Biochemist: The target is a YolD-like protein, with this sequence: MSTAIPKPPKKKGASKKGPRPCMDEFEQQEAAELIQLAVQDNTELVFTVYRKYKEPDIIQGKIVKLEQQMGRIVVSEDPNTIHKIQFMDILKIETPS

The starting binder is an antibody Fv, numbered sequentially along each chain: VH: QVQLQESGPGLVKPSETLSLTCTVSGFDIFFTVLHWVRQAPGKGLEWLGVIGFNLTTNYNTPFTSRLTISVDTSKNQFSLKLSSVTAADTAVYYCARFFSFAFAHWGQGTLVTVSS VL: EIVLTQSPDFQSVTPKEKVTITCRASQSVGSLFHWYQQKPDQSPKLLIKHATTLVSGIPSRFSGSGSGTDFTLTINSLEAEDAATYYCQQSYSTPFTFGQGTKLEIK

Predicted structure:
């Protein structure tokens, strides 16, 4: 997906001094727009997901639904592999390479 | 289409807490990054802060000790609370949707007067 | 914090004339810079996003130019309905900031 939208500089916000890492407001806006396009076009996204005390999970799949009241997104990697990803745990969303 | 509607009391006494609600609606609402902006009568626009869909917040520096922005996703409502208000907090308060890094959608605004 | 300074603060203009409003940022904001129109008792309305991109539904007589620190809003052939206050705004870094406004009146 080509975007003509200018990108702000990355914030110095993923500090090890603060709480666990999470997306800032610019990263969330970018992620929200990618999600909207992927749902519309029924395409895959790649999610980098925070895990406490280990390396982040990398999950690639299609969005099945948004469960806003539970604060999570449901992603299907394939028909037999469904991931429920908490919004707060999402560190990055990008299109597949 | 995202629709934004601010509501709350029009009059607040000094030293009390100003409390506002922004109701969000639209047929394709999935993720909303909501900002609050205010405008004192006859004055310019002042950004207050933001809450993201992951519930993290960022507040303009003068307001960090007095401002709380929160969301109730079950009601599609965002709230603003500003404590210890003075006459300087008299303003029209707007909620605004950040889209493509600009404020593309604004509520109609609600005037809050801080007076004894 | 990034300070945006608009010029002029006020301008009285004859219909059909060209209007230029400038905004200077205290540091570079690239093209994360926008223009809004606000009529009395109304919410701000986005006119130009990303310095130069005209928002859908906005008349083509409006245009924006500039990048970095110096930005210009131009109205070619002013209409009576363009009487309003105009604000510049940067979304390059928090806190987001607005210019002080330029009030435009029709002679």

Where does it sit?

Structural biologist: Along the target helix running through E25 and Q36, between a proline-rich loop and a hydrophobic patch that includes L66, F87 and M88. Every structure and outcome here is a computed prediction, not a laboratory measurement.

Biochemist: True or false: heavy-chain N54->R with light-chain S93->T should bind about as well as the start.

Structural biologist: False; predicted binding is far worse. Heavy-chain N54 hydrogen-bonds to target Q28 and rests against M88, while light-chain S93 only grazes target F26. The mutant cannot be placed reliably, so the cause is unclear. The start remains the running best.

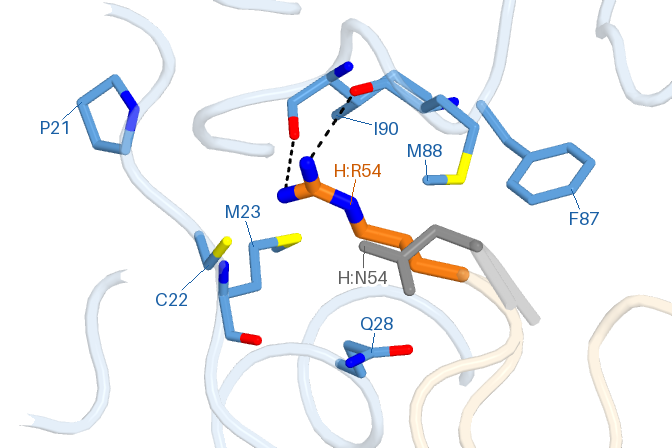
Heavy-chain N54->R near target Q28, F87 and M88, with the old side chain gray, the new one orange and target residues blue. Throughout, dashed lines are the polar contacts of just the one model drawn; the text follows the consensus of the predictions, so the two can differ.

Biochemist: For tighter binding, is heavy-chain F30->R, F31->M and F99->R with light-chain H50->A worth synthesizing?

Structural biologist: No, it is expected to bind far worse, and its position is uncertain. Originally, heavy-chain F31 meets target I35 and L66, heavy-chain F99 meets target E33, and light-chain H50 meets target P6; heavy-chain F30 hardly engages. Removing so many rings together may cost too much packing.

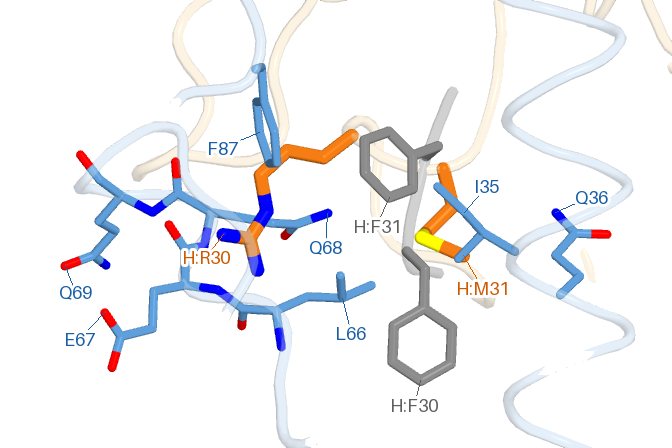
Heavy-chain F31->M and F30->R, overlaid on the earlier pose, near target I35, L66 and Q68.

Biochemist: Do heavy-chain F53->V and S100->G improve binding?

Structural biologist: No, modelled binding worsens, with no dependable placement. Heavy-chain F53 lies against target M23, Q28 and F87, and heavy-chain S100 makes a backbone hydrogen bond to target E33. Glycine might loosen that loop, but the effects cannot be separated.

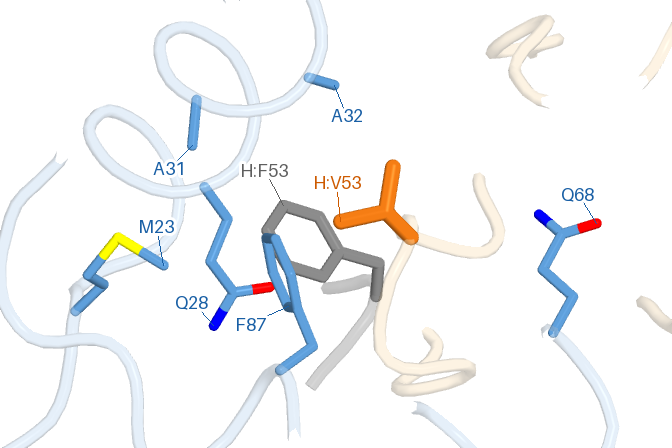
Heavy-chain F53->V near target M23, Q28 and F87.

Biochemist: Is the mutant with heavy-chain G52->L, F53->Y, N54->L and N58->D going to bind worse?

Structural biologist: Yes, far worse in the prediction. Heavy-chain N58 hydrogen-bonds to target E25, which aspartate could repel, and the other mutations all border target Q28. Without a trustworthy mutant structure, that remains a guess.

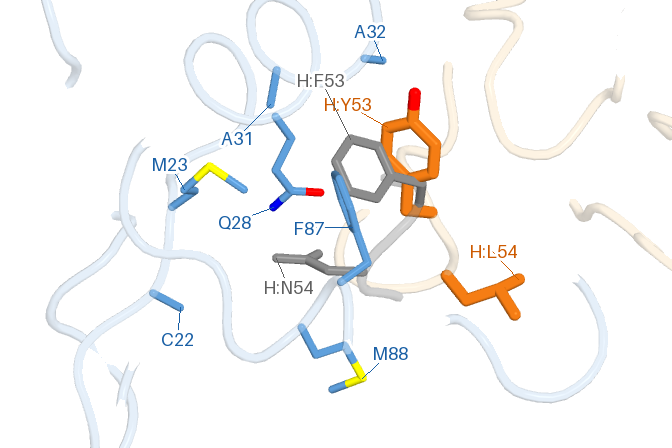
Heavy-chain F53->Y and N54->L near target Q28, F87 and M88.

Biochemist: True or false: heavy-chain G52->F with F53->P leaves predicted binding about the same.

Structural biologist: False; it is predicted to bind better and becomes the running best. Where glycine only brushes target Q28, heavy-chain F52 reaches target E25. Heavy-chain P53 still covers target Q28 and F87, and may stiffen the loop. Some hydrogen bonds to target Q28 disappear, but heavy-chain I29, F30 and F31 gain contacts with target Q68, G71 and I73, respectively.

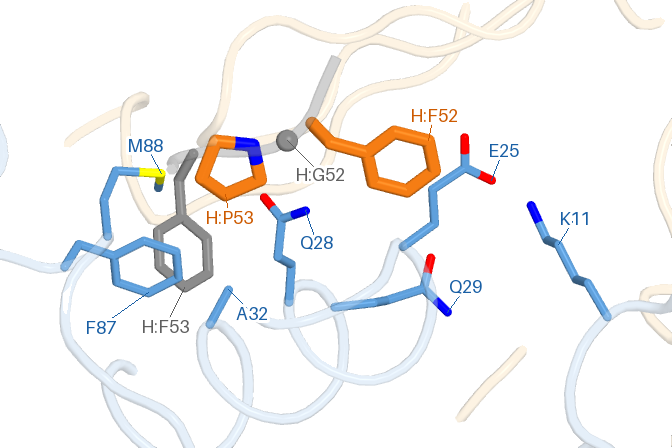
Heavy-chain F53->P and G52->F near target E25, Q28 and F87.

Biochemist: Is a mutant with heavy-chain D28->P, F31->Y, F52->P and S100->D worth making?

Structural biologist: No, computed binding is far worse, and no clear pose emerges. Heavy-chain F31 sits among target I35, L66, I73 and F87, where a hydroxyl may be unwelcome. The ring against target E25 also goes, and aspartate could repel target E33.

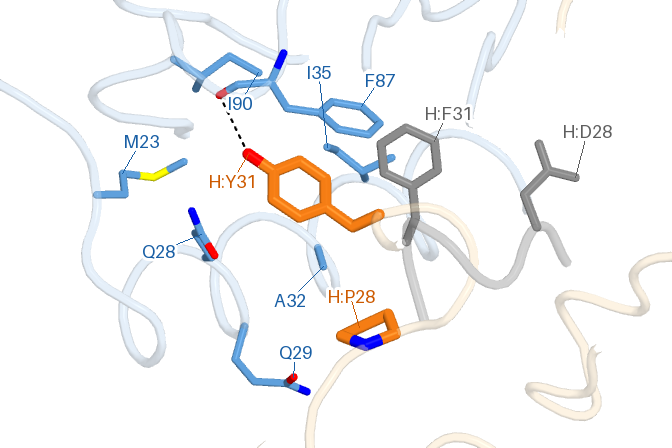
Heavy-chain F31->Y and D28->P, with target A32, I35 and F87.

Biochemist: Does combining heavy-chain F52->L, P53->F and N54->P with light-chain L32->Y improve binding?

Structural biologist: No, it makes predicted binding far worse. Light-chain Y32 touches more of the target loop and hydrogen-bonds to its P6 backbone, but the whole binder shifts. Heavy-chain residue 52 leaves target E25, and backbone hydrogen bonds to target Q28 and Q68 vanish. The local gains apparently cannot compensate.

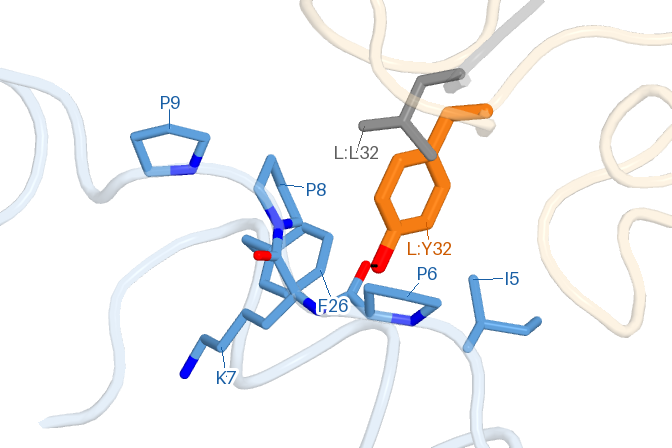
Light-chain L32->Y near target I5, P6, P8 and F26.

Biochemist: Will heavy-chain V33->L, N54->F and F101->I weaken binding?

Structural biologist: Yes, the predicted loss is large. The original side chains meet target Q29, target Q28 and M88, and the target's proline-rich loop and F26, respectively. The new shapes may fit poorly, but the mutant's placement is too uncertain to tell.

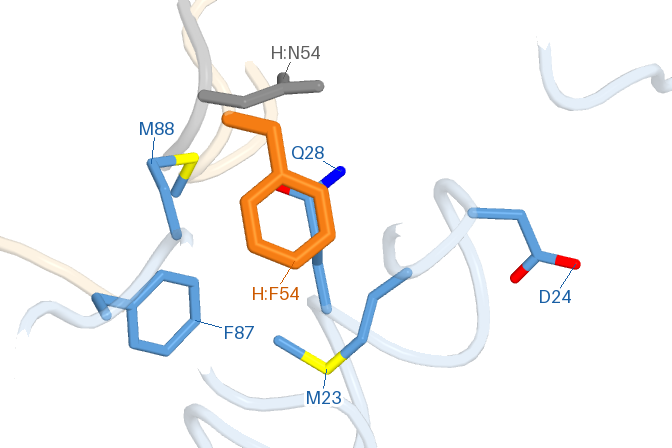
Heavy-chain N54->F, overlaid on the earlier pose, near target Q28, F87 and M88.

Biochemist: True or false: heavy-chain N54->L with F101->Y should roughly match the running best.

Structural biologist: False; modelled binding improves, and both mutations carry forward. Heavy-chain L54 keeps the backbone hydrogen bond to target Q28 and touches F87 as well as M88, suitable neighbors for leucine. Heavy-chain Y101 gives up loop contacts but stays on target F26 and hydrogen-bonds to E30. The same leucine appears in an earlier losing mutant, so a combination's result need not apply to each member.

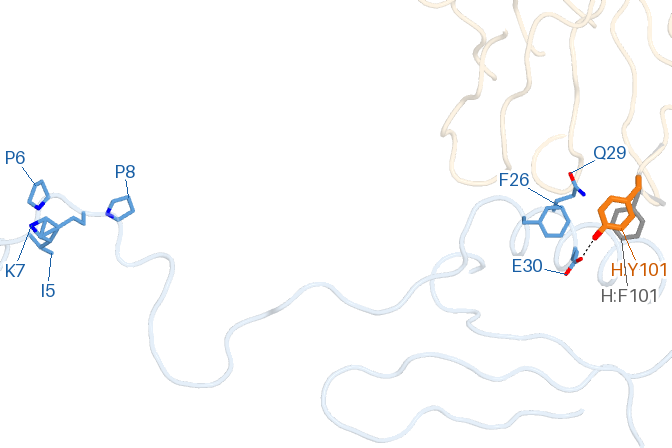
Heavy-chain F101->Y near target P8, F26 and E30.

Biochemist: Is heavy-chain D28->A and T56->N with light-chain V55->E worth synthesizing?

Structural biologist: Likely yes; it is predicted to bind better and becomes the running best. Heavy-chain N56 hydrogen-bonds to both target E25 and Q28, where threonine reaches only E25. Heavy-chain A28 stays against target Q68, and light-chain E55 has no stable target contact. Heavy-chain F27 gains packing on target V39 and L66, although the bond to target E30 drops out.

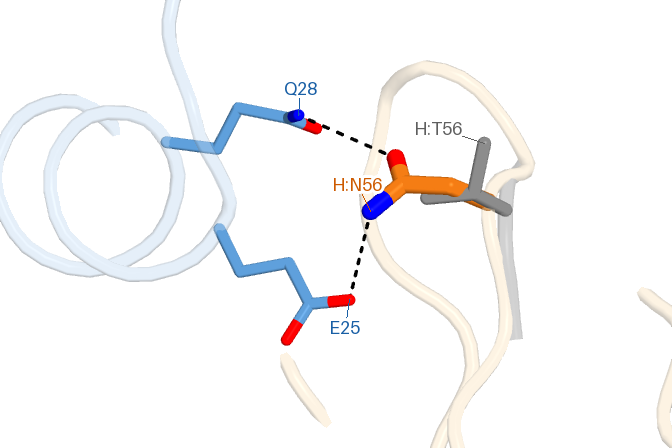
Heavy-chain T56->N near target E25 and Q28, with the old binder overlaid on the new pose.

Biochemist: Do heavy-chain A28->I and F30->Y improve binding?

Structural biologist: No, computed binding is far worse. Heavy-chain F30 contacts target Q68, G71 and F87, whereas tyrosine keeps only Q68 and loses the backbone hydrogen bond there. Heavy-chain I28 also leaves target Q68, suggesting that the bulkier pair unseats this loop.

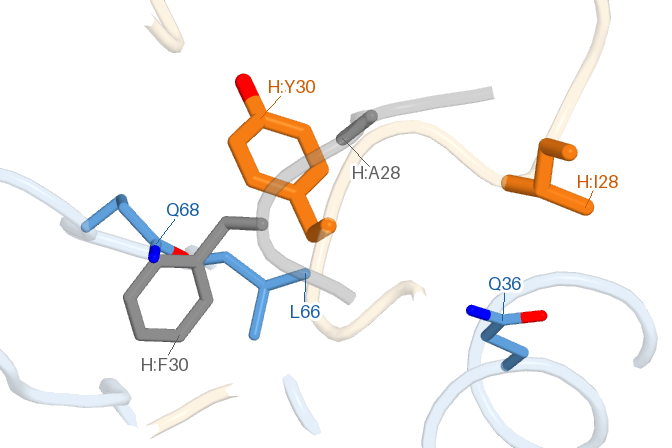
Heavy-chain F30->Y and A28->I near target Q36, L66 and Q68, with the old binder overlaid on the new pose.

Biochemist: Is heavy-chain F52->L with light-chain E55->V going to bind worse?

Structural biologist: Yes, that is the prediction. Leucine still meets target E25 and adds Q29, light-chain residue 55 has no steady contact either way, and hydrogen bonds elsewhere are both gained and lost. The contacts don't explain this decline.

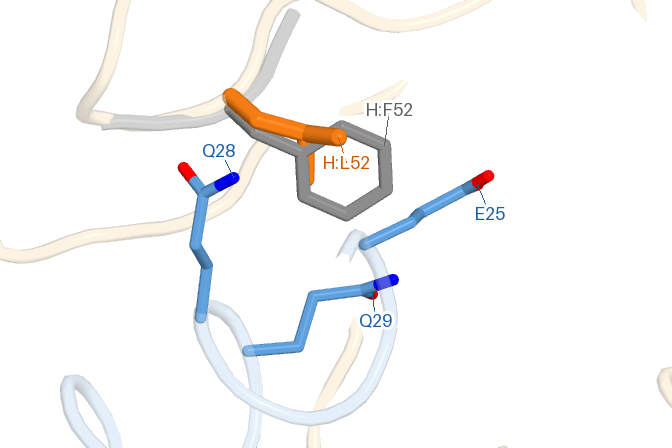
Heavy-chain F52->L near target E25, Q28 and Q29.

Biochemist: True or false: heavy-chain F52->M, L54->R and S100->K leave expected binding about equal.

Structural biologist: False; predicted binding is far worse, although each new side chain touches more of the target. Heavy-chain R54 retains leucine's contacts but comes close to target R20, so repulsion may contribute. Heavy-chain M52 adds target Q28 and Q29, and heavy-chain K100 adds target I5.

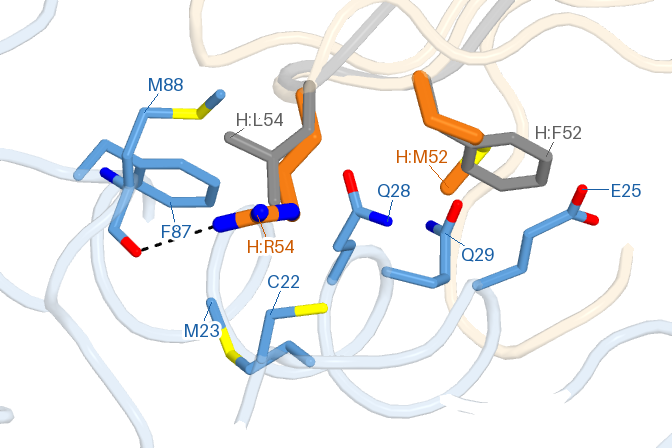
Heavy-chain L54->R and F52->M near target E25, Q28, F87 and M88.

Biochemist: Is heavy-chain F31->L, T32->A and V33->T with light-chain T94->R worth making?

Structural biologist: Likely yes; modelled binding improves, making this the running best. Light-chain R94 forms a salt bridge with target E25 from a previously idle position, despite the like charge of nearby target K11. Heavy-chain L31 trades target Q68 and I73 for packing on A32 and Q36, keeping I35, L66 and F87. Heavy-chain T33 stays on target Q29, and heavy-chain A32 makes no lasting contact. No single mutation can take the credit.

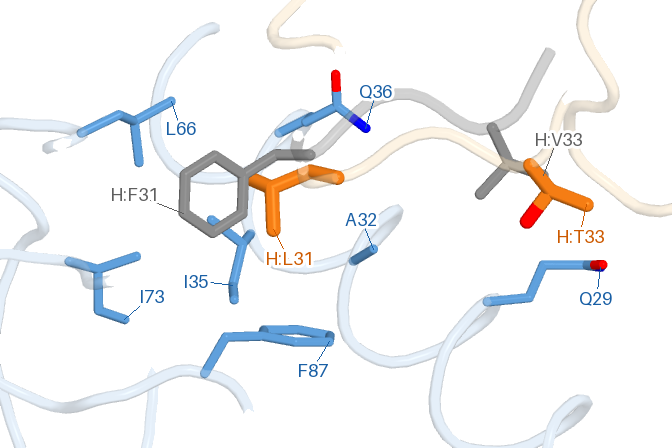
Heavy-chain F31->L and V33->T near target Q29, A32, I35 and L66.

Biochemist: Do heavy-chain F30->L and Y101->W with light-chain Y92->F and S93->A improve binding?

Structural biologist: No, predicted binding is far worse. In the running best, heavy-chain Y101 again hydrogen-bonds to target E30; tryptophan loses that bond and the contact with target K7. Heavy-chain L30 loses phenylalanine's reach to target L66 and R72. Those losses seem likelier causes than the light-chain mutations, which preserve packing on target P9 and remove only a faint touch on K11.

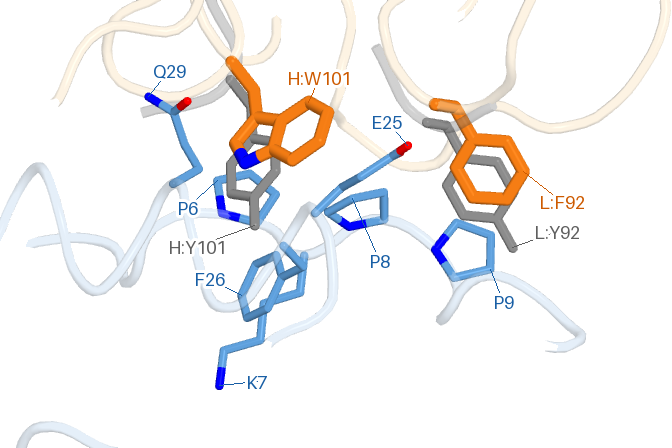
Heavy-chain Y101->W and light-chain Y92->F near target P8, P9, F26 and Q29.

Biochemist: Which design comes out best overall?

Structural biologist: The one with heavy-chain D28->A, F31->L, T32->A, V33->T, G52->F, F53->P, N54->L, T56->N and F101->Y, plus light-chain V55->E and T94->R. It is predicted to bind far better than the start, with a confidently modelled interface.

Its sequence is: VH: QVQLQESGPGLVKPSETLSLTCTVSGFAIFLATLHWVRQAPGKGLEWLGVIFPLLNTNYNTPFTSRLTISVDTSKNQFSLKLSSVTAADTAVYYCARFFSYAFAHWGQGTLVTVSS VL: EIVLTQSPDFQSVTPKEKVTITCRASQSVGSLFHWYQQKPDQSPKLLIKHATTLESGIPSRFSGSGSGTDFTLTINSLEAEDAATYYCQQSYSRPFTFGQGTKLEIK

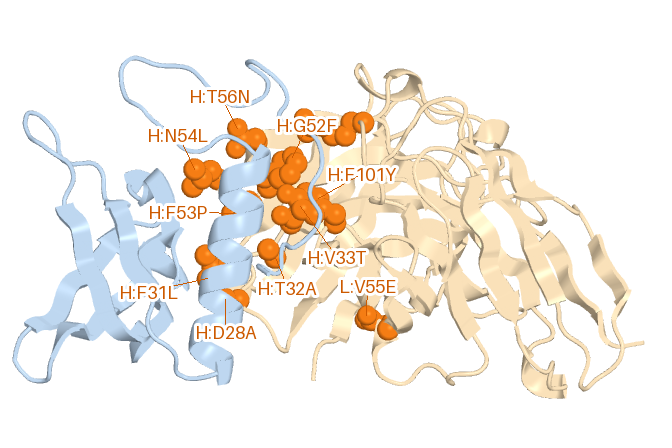
The final complex, with the target pale blue, the binder pale orange and side chains that differ from the start as orange spheres.

Biochemist: So what does this target want from a binder?

Structural biologist: The predictions favor hydrophobic side chains over its nonpolar patch: heavy-chain F30 and L31 around target L66, and heavy-chain P53 and L54 against target F87. They also favor the ring of heavy-chain F52 against target E25.

Along the helix, they favor polar partners: light-chain R94 for target E25, heavy-chain N56 for target Q28, heavy-chain Y101 for target E30, and a backbone bond from heavy-chain S100 to target E33. Light-chain L32, H50 and Y92 cover the target's proline-rich loop.

They disfavor mutants with tyrosine at heavy-chain 30 or 31, arginine at heavy-chain 54, a charge at heavy-chain 100, or replacements for heavy-chain F30, F52 or Y101. Since every mutation comes with others, these preferences are inferences from combinations.